Biochemist: The starting design is this nanobody: QVQLVESGGGLVQAGGSLRLSCAASGFTFGALFRAWYRQAPGKEREWVAAIQASGRSKRYADSVKGRFTISRDNAKNTVYLQMNSLKPEDTAVYYCNVFALYFGGKRPSYWGQGTQVTVSA

Its target, a condensation domain-containing protein from Planosporangium thailandense, is represented by this sequence: LSQGDQGVYLEQNTFVLDGVPDPRVLGAAWQHVVDATPVLRSRIAWEGVAEPVQVVCRRVGVPIGYLDWSHLPEADRRRELRQLLASERERGIDLAVAPLMRLTLARLSATEVQVVWTFHHVLLDGWSTFQLLTD

A model of the two together, with the target as the first chain:
Amino acid sequence: LSQGDQGVYLEQNTFVLDGVPDPRVLGAAWQHVVDATPVLRSRIAWEGVAEPVQVVCRRVGVPIGYLDWSHLPEADRRRELRQLLASERERGIDLAVAPLMRLTLARLSATEVQVVWTFHHVLLDGWSTFQLLTD
Amino acid sequence: QVQLVESGGGLVQAGGSLRLSCAASGFTFGALFRAWYRQAPGKEREWVAAIQASGRSKRYADSVKGRFTISRDNAKNTVYLQMNSLKPEDTAVYYCNVFALYFGGKRPSYWGQGTQVTVSA
Repeated sequence: LSQGDQGVYLEQNTFVLDGVPDPRVLGAAWQHVVDATPVLRSRIAWEGVAEPVQVVCRRVGVPIGYLDWSHLPEADRRRELRQLLASERERGIDLAVAPLMRLTLARLSATEVQVVWTFHHVLLDGWSTFQLLTD
Repeated sequence: QVQLVESGGGLVQAGGSLRLSCAASGFTFGALFRAWYRQAPGKEREWVAAIQASGRSKRYADSVKGRFTISRDNAKNTVYLQMNSLKPEDTAVYYCNVFALYFGGKRPSYWGQGTQVTVSA
């Protein structure tokens, strides 16, 4: 059956990290990994080529959202997480716009952060033909 | 194996409309998007439009924006290209393409045989 428009080939990884007093440091670390890892900056290109290709962009900013759930009861945190996962899947990822991911970091306490990483499966397949952007 | 069959081409006067279809048979597991390309005599094949498998994102070459619309019918495993306000410059063989996730072996990129569109002045 058709899956419609929601979440086809999207991956969502969720986990809690402890020992993170400032979630923005974690966001910066994620950005650093993307800067250092060409495949994480890839997108699909159609224009100017005789067939579609996967290209690596020189620079991309990871879309990062920061939330504070530290004042929410556990039941409310679970509801917020479920809603976030659903909305990210509904929104999807445009294959033409690198990077093919979004990150949300939600503070749970003074040292705990809920990580929600939504990315397109194409980033995992590893067999894509890459073309460097002219720069 | 995937087979793609384009149809709906023909001869039309400038300003007219045509609707192309691309029916896929066989399995299309892992398809990322469907696209239309075209090739005029003596020219390189060029991209026209693409639609992601989710149906969420549609993209068009600048030369066809506002005139062409890509769409899909999942029940029929078919992608369409509605071409309005046709110009002689749109004359070409139109090909559909499926670009898919790698799943053991070679990256599957499949092409149809093409359908001719001719736009007379």

How does the nanobody sit?

Structural biologist: Numbering sequentially along each chain, binder F33 in CDR1 rests against target I44, W46 and P52, with framework residues covering their neighbors. In CDR2, Q52 hydrogen-bonds to the target backbone and R59 pairs with target D94. In CDR3, L101 meets target Y9, H121 and V122, while R107 pairs with target D125. All structures and outcomes here are computed, not measured.

Biochemist: What does the first trial, A53Y/S54G in CDR2, do?

Structural biologist: A53->Y/S54->G is predicted to improve binding and becomes the baseline. The tyrosine only grazes target D5 and Y9, where alanine had no steady contact. Target D5, which serine merely brushed, gains a backbone hydrogen bond from glycine and a salt bridge from binder R72. Neither substitution can be credited alone.

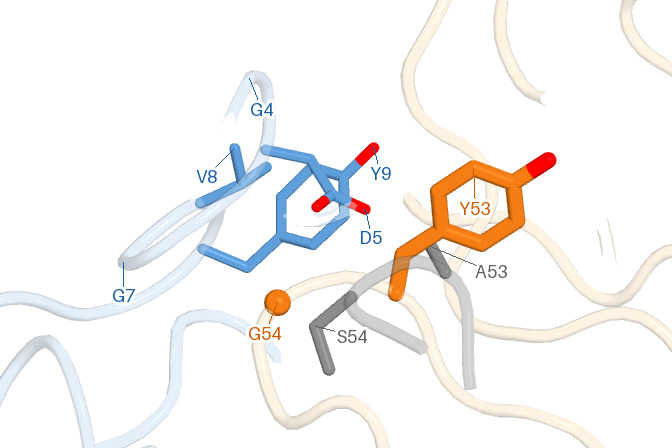
Binder A53->Y/S54->G near target D5 and Y9, with old side chains gray, new ones orange and target residues blue. Throughout, dashed lines are the polar contacts of just the one model drawn; only those that persist from model to model count as bonds in the text.

Biochemist: And L32->F/A35->M in CDR1?

Structural biologist: It scores far below the baseline. Leucine lay against target Y9 and V122, alanine had no steady partner, and the variant cannot be placed reliably. Both side chains grow, so crowding is plausible.

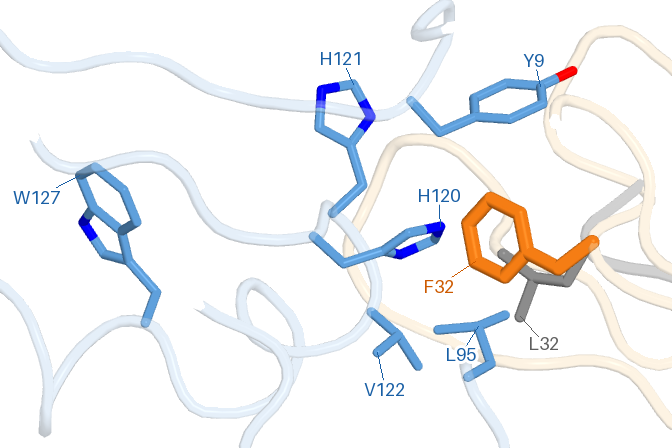
Binder L32->F near target Y9, L95 and V122.

Biochemist: What about A50->Y/G54->Q in CDR2?

Structural biologist: That is predicted to be very harmful, and no dependable pose emerges. Tyrosine may not fit where alanine met target W46, or glutamine may disturb the backbone hydrogen bond to target D5.

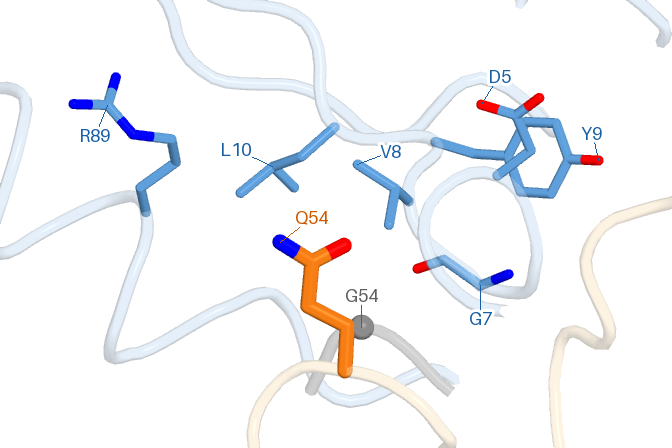
Binder G54->Q near target D5, V8 and Y9.

Biochemist: How does S57->V/R59->L fare in that loop?

Structural biologist: It is predicted to destabilize the complex greatly, leaving the pose uncertain. Serine only brushed target D94, but arginine formed a salt bridge with it and touched target A96. Two hydrophobic replacements probably suit that carboxylate poorly.

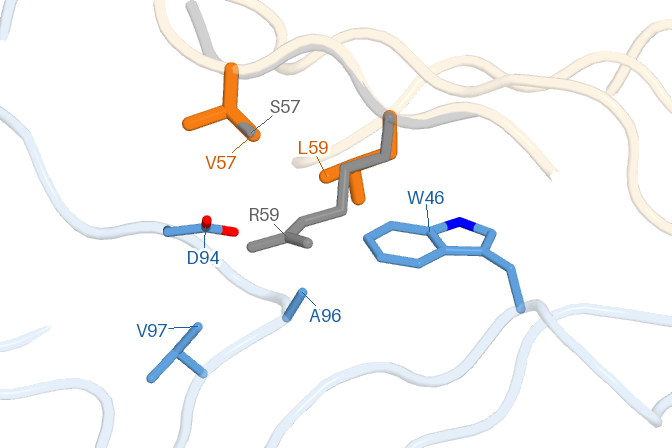
Binder S57->V/R59->L, laid onto the earlier pose, near target W46, D94 and A96.

Biochemist: What happens with F33->I?

Structural biologist: Predicted binding is impaired. Isoleucine keeps target W46 but loses I44 and P52, while other contacts rearrange. It seems too small to span the hydrophobic patch that the ring covers.

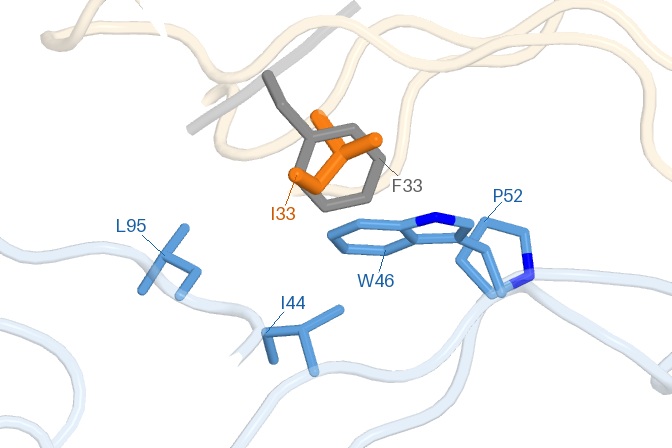
Binder F33->I beside target I44, W46 and P52.

Biochemist: And Y53->I?

Structural biologist: This trial falls far below the baseline, with no trustworthy pose. Tyrosine's faint contacts with target D5 and Y9 do not explain so large a drop. A beta-branched residue might strain CDR2.

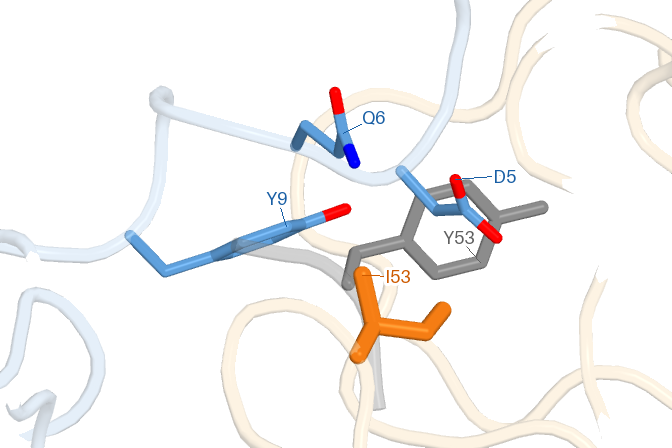
Binder Y53->I near target D5, Q6 and Y9.

Biochemist: What does L32->T/Y53->V do?

Structural biologist: It is predicted to be harmful. Threonine gives up leucine's packing against target Y9 and V122 and just grazes L95, while valine skims target D5. The pose shifts, and despite new hydrogen bonds elsewhere, binder A31 and L101 both lose target Y9.

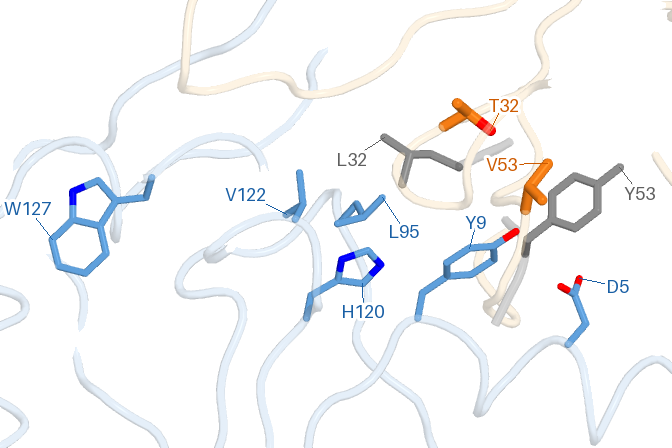
Binder L32->T/Y53->V near target D5, Y9, L95 and V122.

Biochemist: How about L32->E?

Structural biologist: The complex is predicted to be less stable. Glutamate keeps target Y9 but loses V122, and a charge probably suits this hydrophobic spot poorly. In the shifted pose, binder Y53 engages target D5, but binder G54 and R72 let go of it.

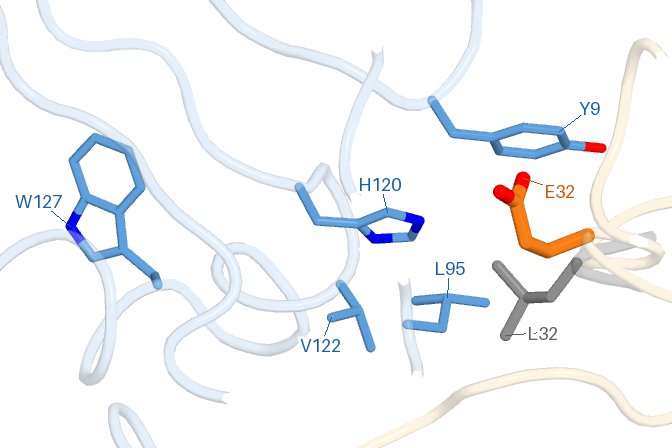
Binder L32->E near target Y9, L95 and V122.

Biochemist: And F33->V?

Structural biologist: It scores below the baseline. Like isoleucine, valine retains target W46 without reaching I44 or P52, again suggesting that this patch needs breadth as well as hydrophobicity.

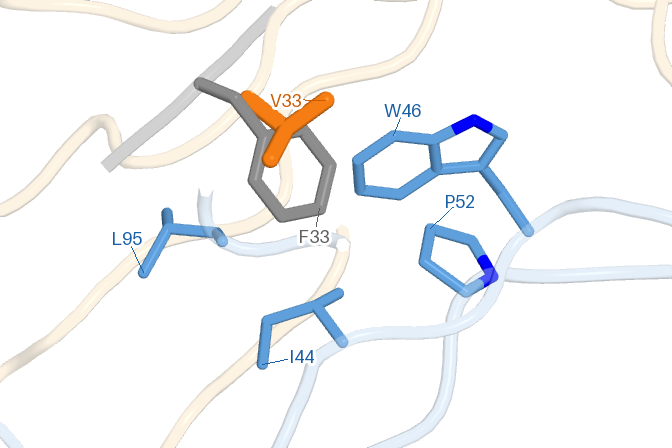
Binder F33->V beside target I44, W46 and P52.

Biochemist: What comes of K106->E in CDR3?

Structural biologist: It is predicted to impair binding severely. Neither residue touches the target steadily, so direct contacts offer no explanation, although the pose shifts. Reversing a charge beside binder R107, which pairs with acidic target D125, might be unfavorable.

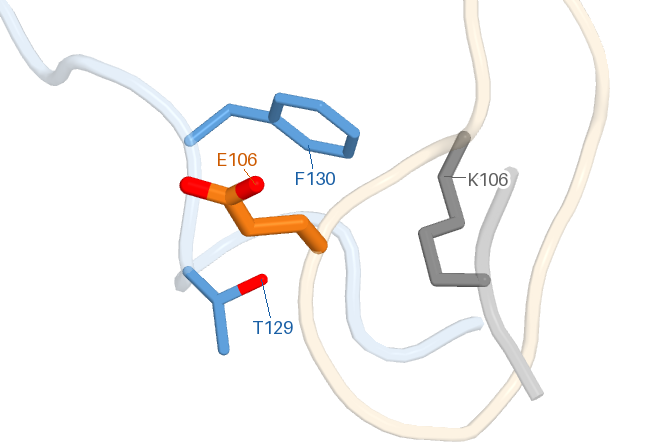
Binder K106->E near target T129 and F130, with the old binder laid onto the new pose.

Biochemist: What about G55->T/F99->L?

Structural biologist: The pair is predicted to stabilize the complex and is carried forward. In CDR2, glycine hardly reached target R91 and G92, whereas threonine nestles against target G92 and I93. Binder S57 also gains a hydrogen bond to target D94. In CDR3, leucine loses phenylalanine's contacts with target I44 and P52. The gain may come from CDR2, but no trial separates the substitutions.

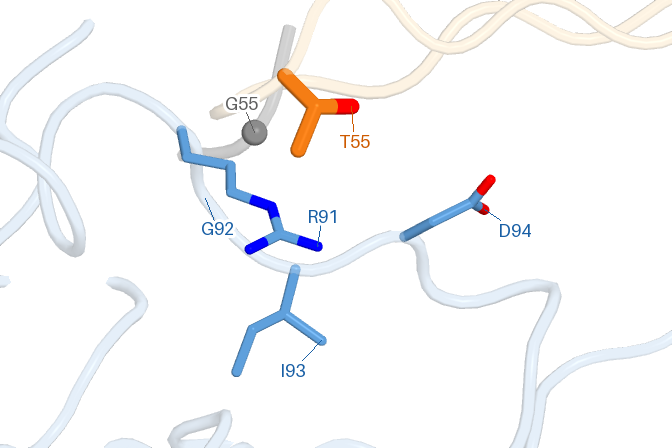
Binder G55->T near target R91, G92, I93 and D94.

Biochemist: How does F33->Y fare?

Structural biologist: It scores below the new baseline. Tyrosine keeps target I44, W46 and P52 and even adds a hydrogen bond to W46, so its own contacts do not explain this. Burying the hydroxyl may be costly, and binder L32 loses target L95.

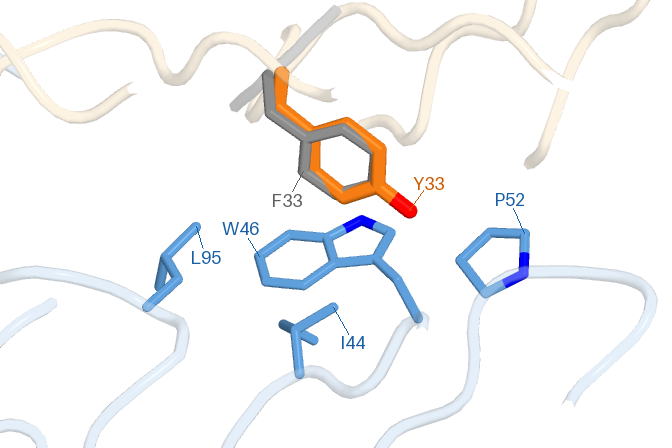
Binder F33->Y beside target I44, W46, P52 and L95.

Biochemist: And L32->M/F33->I?

Structural biologist: That is predicted to be highly destabilizing, with no reliable placement. It replaces both the leucine against target L95 and the ring across target I44, W46 and P52. Isoleucine was already unfavorable alone, but methionine's share is unclear.

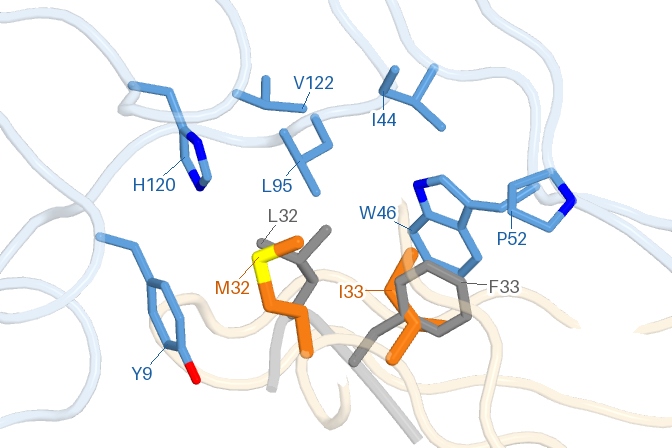
Binder L32->M/F33->I near target I44, W46, P52 and L95.

Biochemist: What does Y53->R/L101->F do?

Structural biologist: It scores far below the baseline, which the contacts fail to explain. Arginine keeps tyrosine's packing against target Y9 and adds a salt bridge to target D5. Phenylalanine keeps leucine's contacts with target H121 and V122 and adds D125. More contacts need not mean a better design.

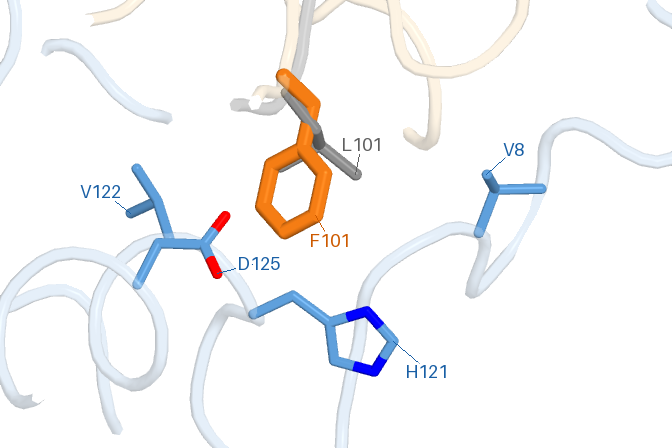
Binder L101->F near target V8, H121, V122 and D125.

Biochemist: How about A31->P/Y102->G?

Structural biologist: It is predicted to be harmless but no real help, so the baseline stays. Proline preserves alanine's backbone hydrogen bond to target Y9. In CDR3, glycine loses tyrosine's packing and backbone hydrogen bond with target D125.

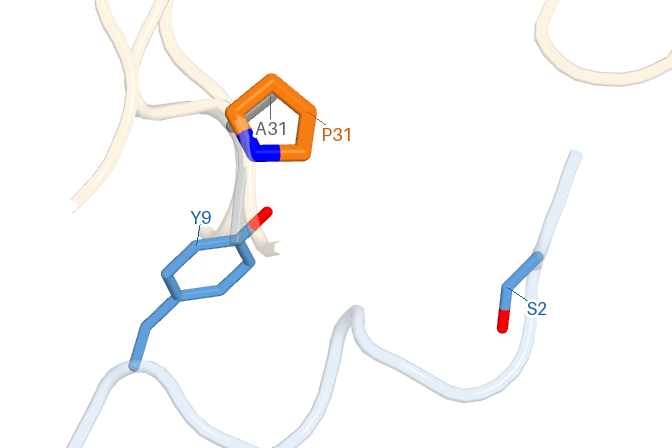
Binder A31->P near target S2 and Y9.

Biochemist: And A31->P alone?

Structural biologist: That is predicted to be helpful and joins the baseline. Proline keeps the bond to target Y9 and adds packing against target S2, while binder A24, G26 and T28 gain contacts with target L1. It may stiffen CDR1 in a suitable shape. By comparison, removing binder Y102 apparently cancels the benefit.

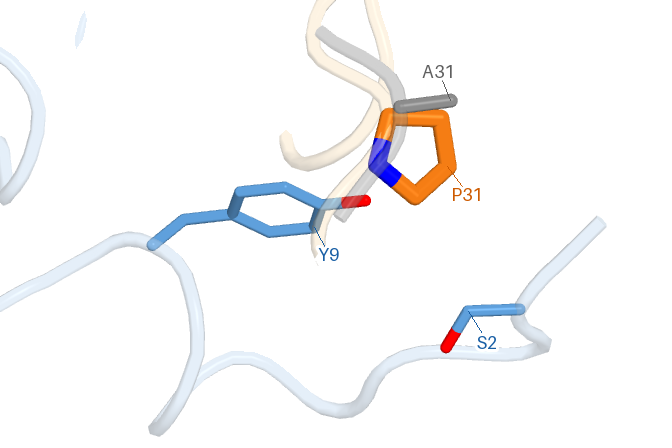
Binder A31->P beside target S2 and Y9.

Biochemist: What happens with S57->G?

Structural biologist: It is predicted to weaken binding. Glycine lacks serine's hydroxyl, and the hydrogen bond to target D94 disappears. Binder A24, G26 and T28 also lose target L1, so the effect may extend beyond CDR2.

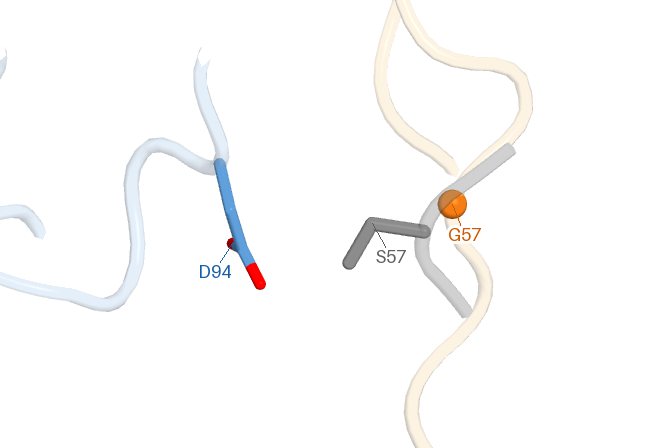
Binder S57->G near target D94.

Biochemist: Which design comes out best overall?

Structural biologist: The one carrying A31->P/A53->Y/S54->G/G55->T/F99->L. It scores far above the start, although its predicted interface is only moderately confident. Its sequence is: QVQLVESGGGLVQAGGSLRLSCAASGFTFGPLFRAWYRQAPGKEREWVAAIQYGTRSKRYADSVKGRFTISRDNAKNTVYLQMNSLKPEDTAVYYCNVLALYFGGKRPSYWGQGTQVTVSA

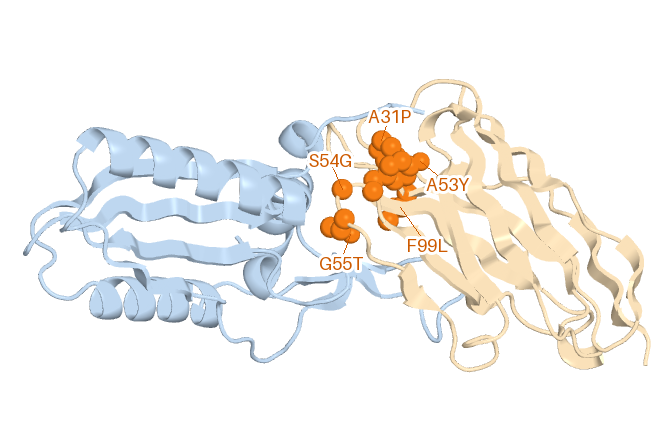
The final complex, with the target pale blue, the binder pale orange and side chains that differ from the start as orange spheres.

Biochemist: So what does this target want from a binder?

Structural biologist: The predictions favor a closely fitted hydrophobic center: binder F33 across target I44, W46 and P52, and binder L32 against target Y9 and L95, preceded by proline at 31. Around target D94 they favor polar partners, with binder S57 hydrogen-bonding and R59 supplying positive charge. Binder Y53, G54, T55 and L99 are also favored, though each arrives as part of a pair.

In CDR3, the favored design keeps leucine at 101 against target H121 and V122, with binder Y102 and R107 engaging target D125. Binder Q52 and the framework aromatics Y37, W47 and W111 also line the interface, but like R107 they are never varied.

The predictions argue against shrinking binder F33 or adding a hydroxyl to it, and against glutamate at binder 32 or 106, isoleucine at 53 and glycine at 57. Less certainly, since the evidence comes from paired substitutions, they disfavor extra bulk at binder 32, 35, 50, 54 and 101, and hydrophobic side chains facing target D94.